Predicted effects of antibody mutations at a loop, strand and helix surface of a Streptomyces Nudix hydrolase domain-containing protein

The binder covered a surface made of two exposed loops, the edge of a tryptophan-bearing strand and the end of a helix. The target was a Nudix hydrolase domain-containing protein from Streptomyces, and the sequence studied may be one domain of it. Nudix hydrolases typically cleave nucleoside diphosphates linked to other groups. The binder was an antibody Fv, with one heavy and one light variable domain. All structures and binding effects described here were calculated, not measured in the laboratory. Residues were numbered sequentially along each chain.

Target sequence: MVVCHDRQGRILVHRRAEQVPRFPGHYEVGVGGALGVGESYEQAASRELDEELGVSAAVRFRFKFLNRSGLSPHWLGVCDAVVPRAGMPNSNEVAWHGWLSESDLPRILREWTFTPDSPEILDRYFARRADGTSAQ

Starting binder, heavy and light chains: VH: QVQLQESGPGLVKPSETLSLTCTVSGGSISEYEWSWVRQPPGKGLEWIGYIFIGESTKYNPSLKSRLTISVDMSKSQFSLTLSSATAADTAVYYCARRDARTLRGAFDYWGQGTLVTVSS VL: DIVMTQSPLSLPVTPGEPASISCRSSQSVQNGLGKNLLAWYLQKPGQSPQLLIYLASNRASGVPDRFSGSGSGTDFTLKISRVEAEDVGVYYCMQSYSLTFTFGQGTRLEIK

Structure prediction before any mutation:
Amino acid sequence: MVVCHDRQGRILVHRRAEQVPRFPGHYEVGVGGALGVGESYEQAASRELDEELGVSAAVRFRFKFLNRSGLSPHWLGVCDAVVPRAGMPNSNEVAWHGWLSESDLPRILREWTFTPDSPEILDRYFARRADGTSAQ
Amino acid sequence: QVQLQESGPGLVKPSETLSLTCTVSGGSISEYEWSWVRQPPGKGLEWIGYIFIGESTKYNPSLKSRLTISVDMSKSQFSLTLSSATAADTAVYYCARRDARTLRGAFDYWGQGTLVTVSS
Amino acid sequence: DIVMTQSPLSLPVTPGEPASISCRSSQSVQNGLGKNLLAWYLQKPGQSPQLLIYLASNRASGVPDRFSGSGSGTDFTLKISRVEAEDVGVYYCMQSYSLTFTFGQGTRLEIK
């Protein structure tokens, strides 16, 4: 998954459409998808940026972890990127998107209905960024 | 208590732009979905579109080419413009709030409504 | 767009008697979590609509318990266990499953 920042440091958040099979109507940070056969996390992140936002940007791998908060345990790679503000063009899967201030995100994560893994992903992301640690 | 109130001209000439404003009082305008809904006299309700945080908008496809919804955070107002008005646009126009932060999906607060007549 | 069809369109009721209003959607409005994105509104004479029921069966704050909603998928029902004079008006169902919200055509409830 990719944590997307605009040039002002705001973070992309979107709401899943009601028609999607998993977590309909739930909010998520950034963009994400399944890792392809033979893909690195950076390659998948670049592909997701192109598919979801129609942009090309430098991606940075930050970390991976075993995510147990979803339907089944799986390895999740977390990247970030600075991108121009873009719309999410696939409205069949995205009901809404917005660029939100990082200072508001802890409150928004508590008050809005996010996917179950979103709080853990962002806690790990901000903790590692604050410590200056990078890809492990 | 959140209150919504529509304002704008009650009469619009054909081919001109219909413009309305909704003023929100008694609550925050941020973090809610703000919709316009209209009702032609003696007829049912039609959802027009909404605006949400970050000026993200969704419009009814039947109106999309003529429609703009915008927000003024400093005035706690959101607005509707509908260009190239016709007699078919004659309706009572309501503003309405939806709490998009949760999974409820319904309009919990409505304005009083304002009649807009499109005629020569 | 998802078409919402209400029946009956006109419902005369004797006070104290029950009432039942049907709403059918042209496709399922139930999401993958089993939530039915269906709401009911009452528009009393001369007033704006007010929310009665959300997610098919949940009463909004301040709505009397004589109002109940049920149904799933494509078929939904609003029931009033004992109609009172203040319940007169037009009842609308609405779906928010799709990105284009649509209403039923309305059911006018009147006192005989």

In the starting model, the heavy chain covered the helix end and the strand. In CDR-H1, heavy E31 and E33 formed salt bridges with target R107 and R15. In CDR-H2, heavy F52 and I53 packed against target W96 and W112. In CDR-H3, heavy L103 packed on target G25 and T113. The light chain covered a target loop around E18 and P24, and its L99 reached target A95. Each round below was compared with the current lead, the best design up to that point.

The first round combined light N31G and light L37Y. Predicted binding affinity following the pair turned out far lower, and the current lead stayed in place. Both residues sat in CDR-L1. Light N31 had hydrogen-bonded to target E18 and packed on P24, while light L37 had packed on E18. The new complex was not modelled with confidence, so its contacts could not be read. Glycine has no side chain with which to replace the asparagine's hydrogen bond, which may have contributed.

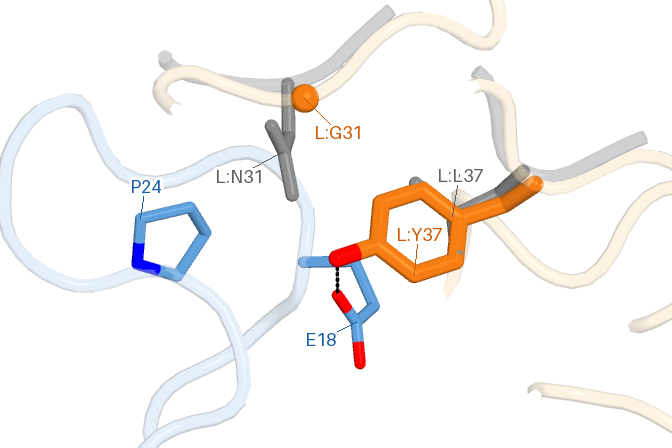
Close-up of light N31G and L37Y, with target residues E18 and P24; old side chains are gray, new ones orange and target residues blue. Each close-up shows one of several predicted models, with close polar atoms joined by dashes; the text goes by what most predictions agree on, which may be fewer bonds.

The second round paired heavy F52I with heavy A100I. This variant was predicted to bind the target far worse, and it was not carried forward. Heavy F52, in CDR-H2, had lain against target Y27, W96 and W112. Heavy A100, in CDR-H3, had made a hydrogen bond to Y27 through its backbone. No reliable placement of the variant emerged. Isoleucine is greasy but lacks an aromatic ring to set against three aromatic target residues, a plausible reason for the loss.

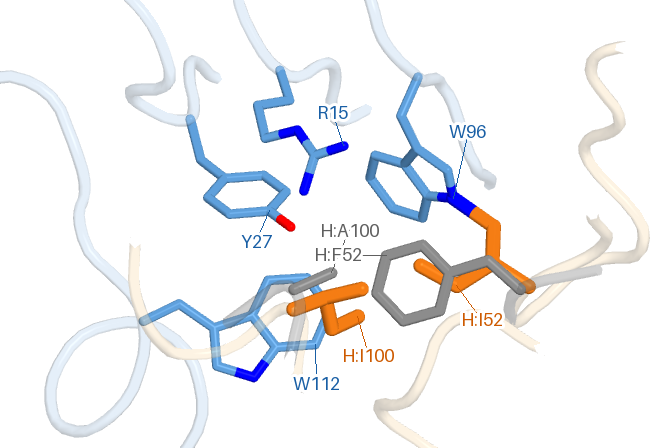
Close-up of heavy F52I and A100I, with target residues R15, Y27, W96 and W112.

The third round joined heavy F52L to light G32I. Applied to this binder, the pair yielded a much looser predicted binder of the target, and the lead was unchanged. Heavy F52 again gave up its ring, this time for leucine. Light G32, in CDR-L1, had made only marginal contact with target E18, P21 and P24. The model again lost a dependable pose. The missing ring may have mattered here too, but the pairing left the share of each mutation unknown.

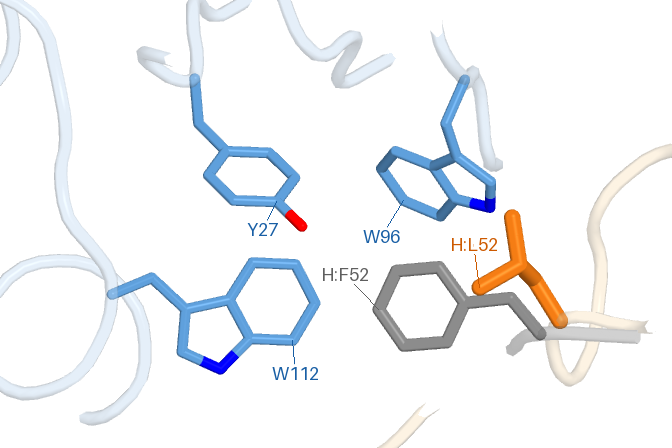
Close-up of heavy F52L, laid onto the earlier design's pose, with target residues Y27, W96 and W112.

The fourth round combined heavy R101Y with light L33Y. Predicted affinity following these mutations turned out far lower, and neither was kept. Heavy R101, in CDR-H3, had packed on target W112, while its backbone hydrogen-bonded to T113. Light L33, in CDR-L1, had packed on P24. The variant's position on the target was uncertain. The earlier contacts did not explain so large a loss, since tyrosine can also pack and still has a backbone.

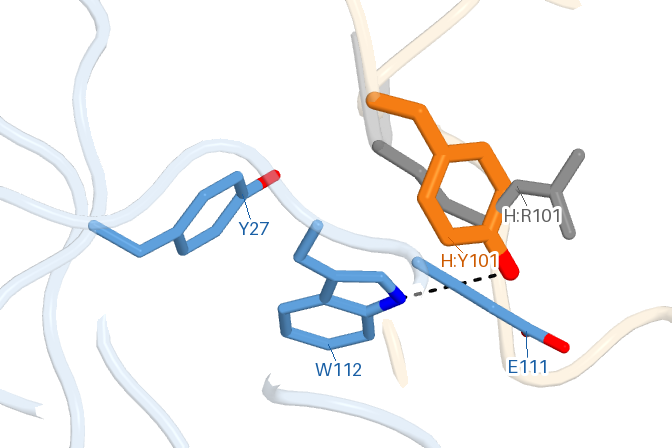
Close-up of heavy R101Y, with target residues Y27, E111 and W112.

The fifth round paired heavy F52Y with light N31E. The variant was predicted to bind the target far worse, and the lead stood. Heavy Y52 retained an aromatic ring, whereas light E31 replaced a neutral side chain beside target E18. The modelled complex was again unreliable. Repulsion between two negative charges, light E31 and target E18, was one possible cause, but the effect of the hydroxyl added at heavy position 52 could not be separated from it.

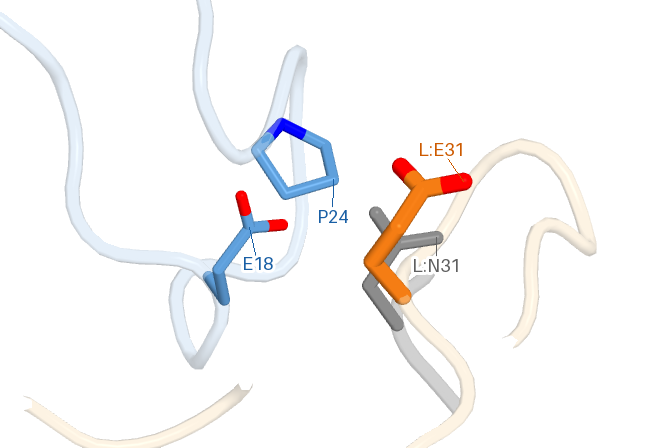
Close-up of light N31E, laid onto the earlier design's pose, with target residues E18 and P24.

The sixth round made heavy E31D and heavy K58N together. Applied to this binder, they yielded a tighter predicted binder of the target, and both were carried forward. Heavy D31 kept the salt bridge with target R107, the packing on W112 and the nearby like charge of E111. Heavy position 58, in CDR-H2, made only marginal contact before and after. Elsewhere, heavy Y50 gained a hydrogen bond to target R15, and light L99 began packing on N90. These gains may have helped, but the credit could not be divided between the two mutations.

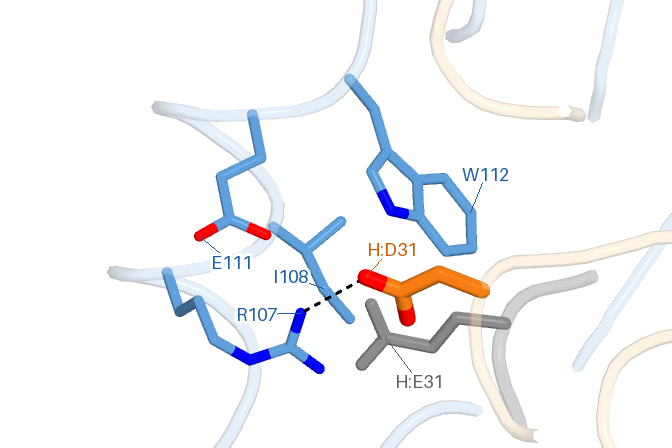
Close-up of heavy E31D, with target residues R107, I108, E111 and W112.

The seventh round combined heavy D31T with heavy S56D. Predicted affinity following the pair turned out far lower, and the new lead was retained. Heavy D31 had held the salt bridge with target R107. Heavy S56, in CDR-H2, had packed on W96 and hydrogen-bonded to both W96 and the backbone of H97. The altered complex had no trustworthy pose. Threonine carries no charge to pair with R107, which may have been part of the problem.

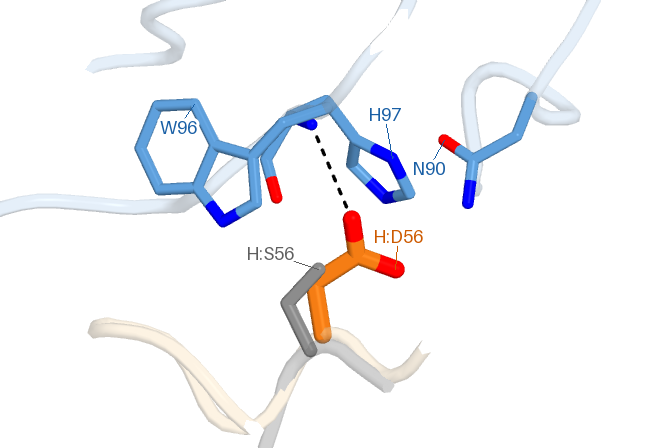
Close-up of heavy S56D, with target residues N90, W96 and H97.

The eighth round joined heavy S30R to heavy D31E, restoring the original glutamate at position 31. The variant was predicted to bind the target about as well as the current lead, which was kept. Heavy S30 had made no steady contact, and R30 came near target R107, a like charge. Heavy E31 preserved the salt bridge with R107 and added a hydrogen bond to W112. That gain and the crowding of positive charge may have offset each other.

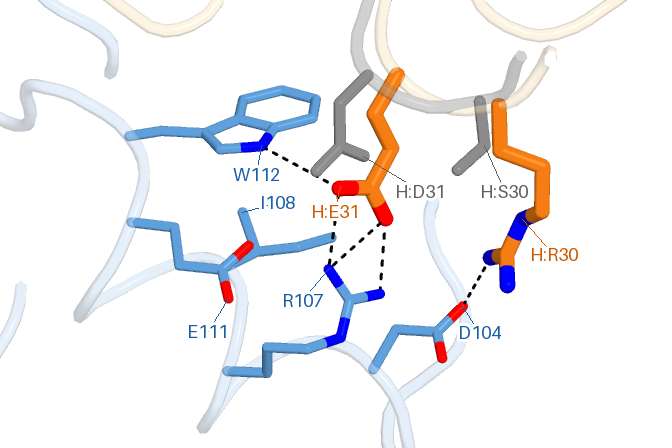
Close-up of heavy S30R and D31E, with target residues D104, R107, I108, E111 and W112.

The ninth round tested light L99D alone. Applied to this binder, it yielded a looser predicted binder of the target, so the leucine stayed. Light L99, in CDR-L3, had packed on target N90, S91 and A95, whereas D99 made no lasting contact. Exchanging a greasy side chain for a charged one probably removed that packing without a compensating partner.

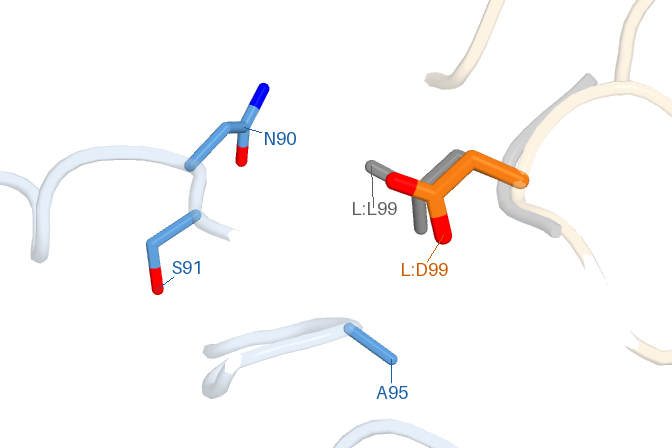
Close-up of light L99D, with target residues N90, S91 and A95.

The tenth round paired light L37H with light Y97S. Predicted affinity following these mutations turned out far lower, and neither entered the lead. Light L37 had packed on target E18. Light Y97, in CDR-L3, had packed on E18 and Q19 and hydrogen-bonded to Q19 through its backbone. The variant could not be placed with confidence. Serine is much smaller than tyrosine and could cover less of this loop, a possible contributor.

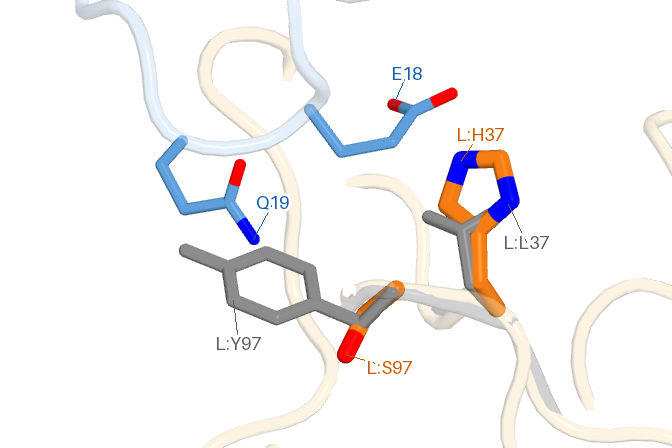
Close-up of light L37H and Y97S, laid onto the earlier design's pose, with target residues E18 and Q19.

The eleventh round made heavy I53Y alone. The variant was predicted to bind the target better and became the current lead. Heavy I53, in CDR-H2, had packed on target W96, L100 and W112. Y53 kept those contacts, added packing on I108, and gained hydrogen bonds to D104 and the backbone of S101. Heavy N58 also gained a hydrogen bond to N90, while heavy S56 lost one to W96. The likely advantage was that tyrosine combines a ring for packing with a polar hydroxyl.

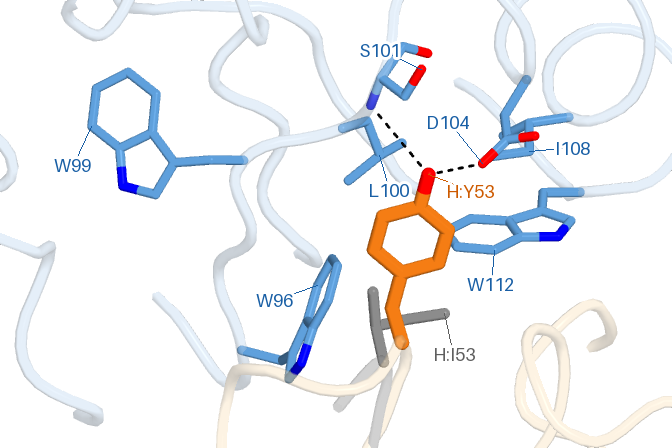
Close-up of heavy I53Y, with target residues W96, W99, L100, S101, D104, I108 and W112.

The twelfth round combined heavy Y50H with heavy S56F. Applied to this binder, the pair yielded a looser predicted binder of the target, and the lead was unchanged. Heavy Y50, in CDR-H2, had hydrogen-bonded to target R15, but H50 made no steady contact. Heavy F56 packed on W96 and H97, yet lost the serine's hydrogen bond to the backbone of H97. Heavy Y53 also lost its bond to the backbone of S101. The lost polar contacts probably outweighed the added packing.

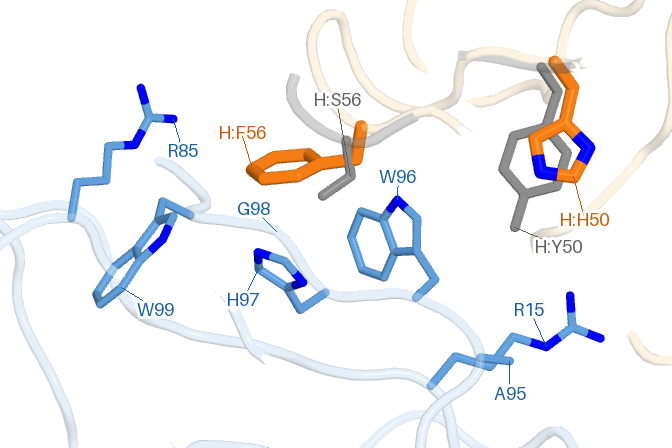
Close-up of heavy Y50H and S56F, with target residues R15, R85, A95, W96, H97, G98 and W99.

The thirteenth round joined light G32F to light L99P. Predicted affinity following the pair turned out far lower, and both were dropped. Light G32 had lain close to target E18, P21 and P24 with little contact, while light L99 had packed on N90, S91 and A95. The model gave no dependable arrangement. Phenylalanine may have been too bulky for the position glycine had occupied, though L99P could equally have been responsible.

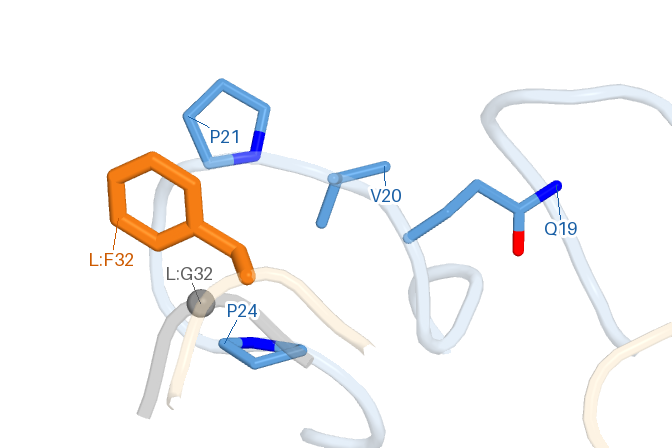
Close-up of light G32F, with target residues Q19, V20, P21 and P24.

The fourteenth round retested light L99D, now alongside heavy Y53. The variant was predicted to bind the target worse, and the leucine was kept. Light D99 only grazed target N90, S91, V94 and A95. Heavy Y53 lost its packing on W96 and its hydrogen bond to the backbone of S101, and heavy N58 lost its bond to N90. As before, a charged side chain appeared to be a poor substitute for greasy packing.

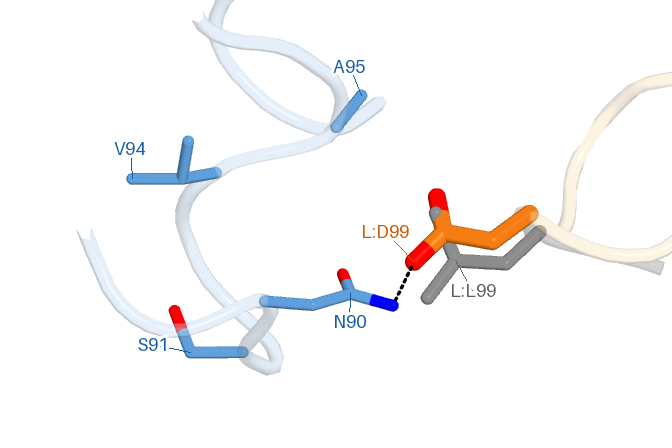
Close-up of light L99D, with target residues N90, S91, V94 and A95.

The fifteenth round paired heavy R98Y with light N31K. Applied to this binder, the two yielded a much looser predicted binder of the target, and neither was adopted. Heavy R98, in CDR-H3, had sat near target R15, a like charge, while light N31 had hydrogen-bonded to E18 and packed on E18 and P24. No secure pose was found. Simple charge did not explain the result: R98Y removed a like-charge pair, and K31 placed a positive charge near a negative one.

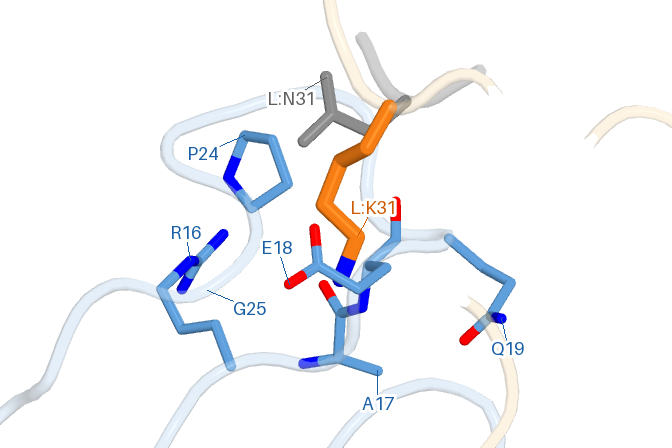
Close-up of light N31K, laid onto the earlier design's pose, with target residues R16, A17, E18, Q19, P24 and G25.

The sixteenth round combined heavy G54I with light G32S. Predicted affinity following the pair turned out higher, and both mutations were carried forward. Heavy position 54, in CDR-H2, made no steady target contact before or after. Light S32 packed on target P21 and hydrogen-bonded to the backbones of V20 and P21, while heavy Y53 lost its packing on I108. The small polar serine offered the clearer explanation, but a contribution from I54 was not ruled out.

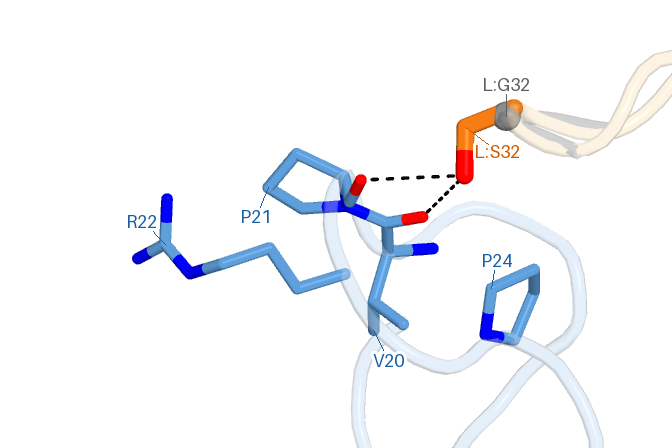
Close-up of light G32S, with target residues V20, P21, R22 and P24.

This last lead was the best design overall, and it was predicted to bind far better than the starting binder. It carried heavy E31D, I53Y, G54I and K58N, and light G32S.

Final binder, heavy and light chains: VH: QVQLQESGPGLVKPSETLSLTCTVSGGSISDYEWSWVRQPPGKGLEWIGYIFYIESTNYNPSLKSRLTISVDMSKSQFSLTLSSATAADTAVYYCARRDARTLRGAFDYWGQGTLVTVSS VL: DIVMTQSPLSLPVTPGEPASISCRSSQSVQNSLGKNLLAWYLQKPGQSPQLLIYLASNRASGVPDRFSGSGSGTDFTLKISRVEAEDVGVYYCMQSYSLTFTFGQGTRLEIK

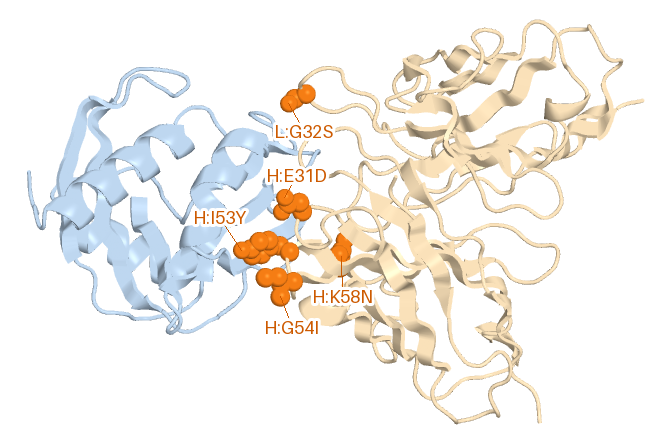
The whole final complex, with the target in pale blue, the binder in pale orange and the side chains that differ from the start as orange spheres.

Overall, the predictions favored a binder that matched each part of this surface with a different chemistry. Near target R107, they favored an acid at heavy position 31: aspartate and glutamate both kept the salt bridge, while threonine failed alongside S56D. Heavy E33 and E55, never varied, also formed salt bridges in the final model, E33 with target R15 and E55 with R10 and R85.

Around target W96 and W112, the predictions favored aromatic side chains. Tyrosine at heavy position 53 had the clearest support, having been tested alone. Phenylalanine was the best choice seen at heavy position 52, where isoleucine, leucine and tyrosine all failed, though always with a second mutation. At heavy position 56, a small polar serine was preferred, with the same caution about paired changes.

Along the target's E18 to P24 loop, asparagine at light position 31 outlasted glycine, glutamate and lysine, and serine at light position 32 appeared in a better design while isoleucine and phenylalanine appeared in failed ones. None of these was tested alone. Beside target N90, S91 and A95, light position 99 called for a greasy side chain; aspartate weakened predicted binding both times it was tried by itself. The changes to avoid were therefore a charge at light position 99, loss of the acid at heavy position 31 and, more tentatively, bulk at light position 32 or replacement of heavy F52.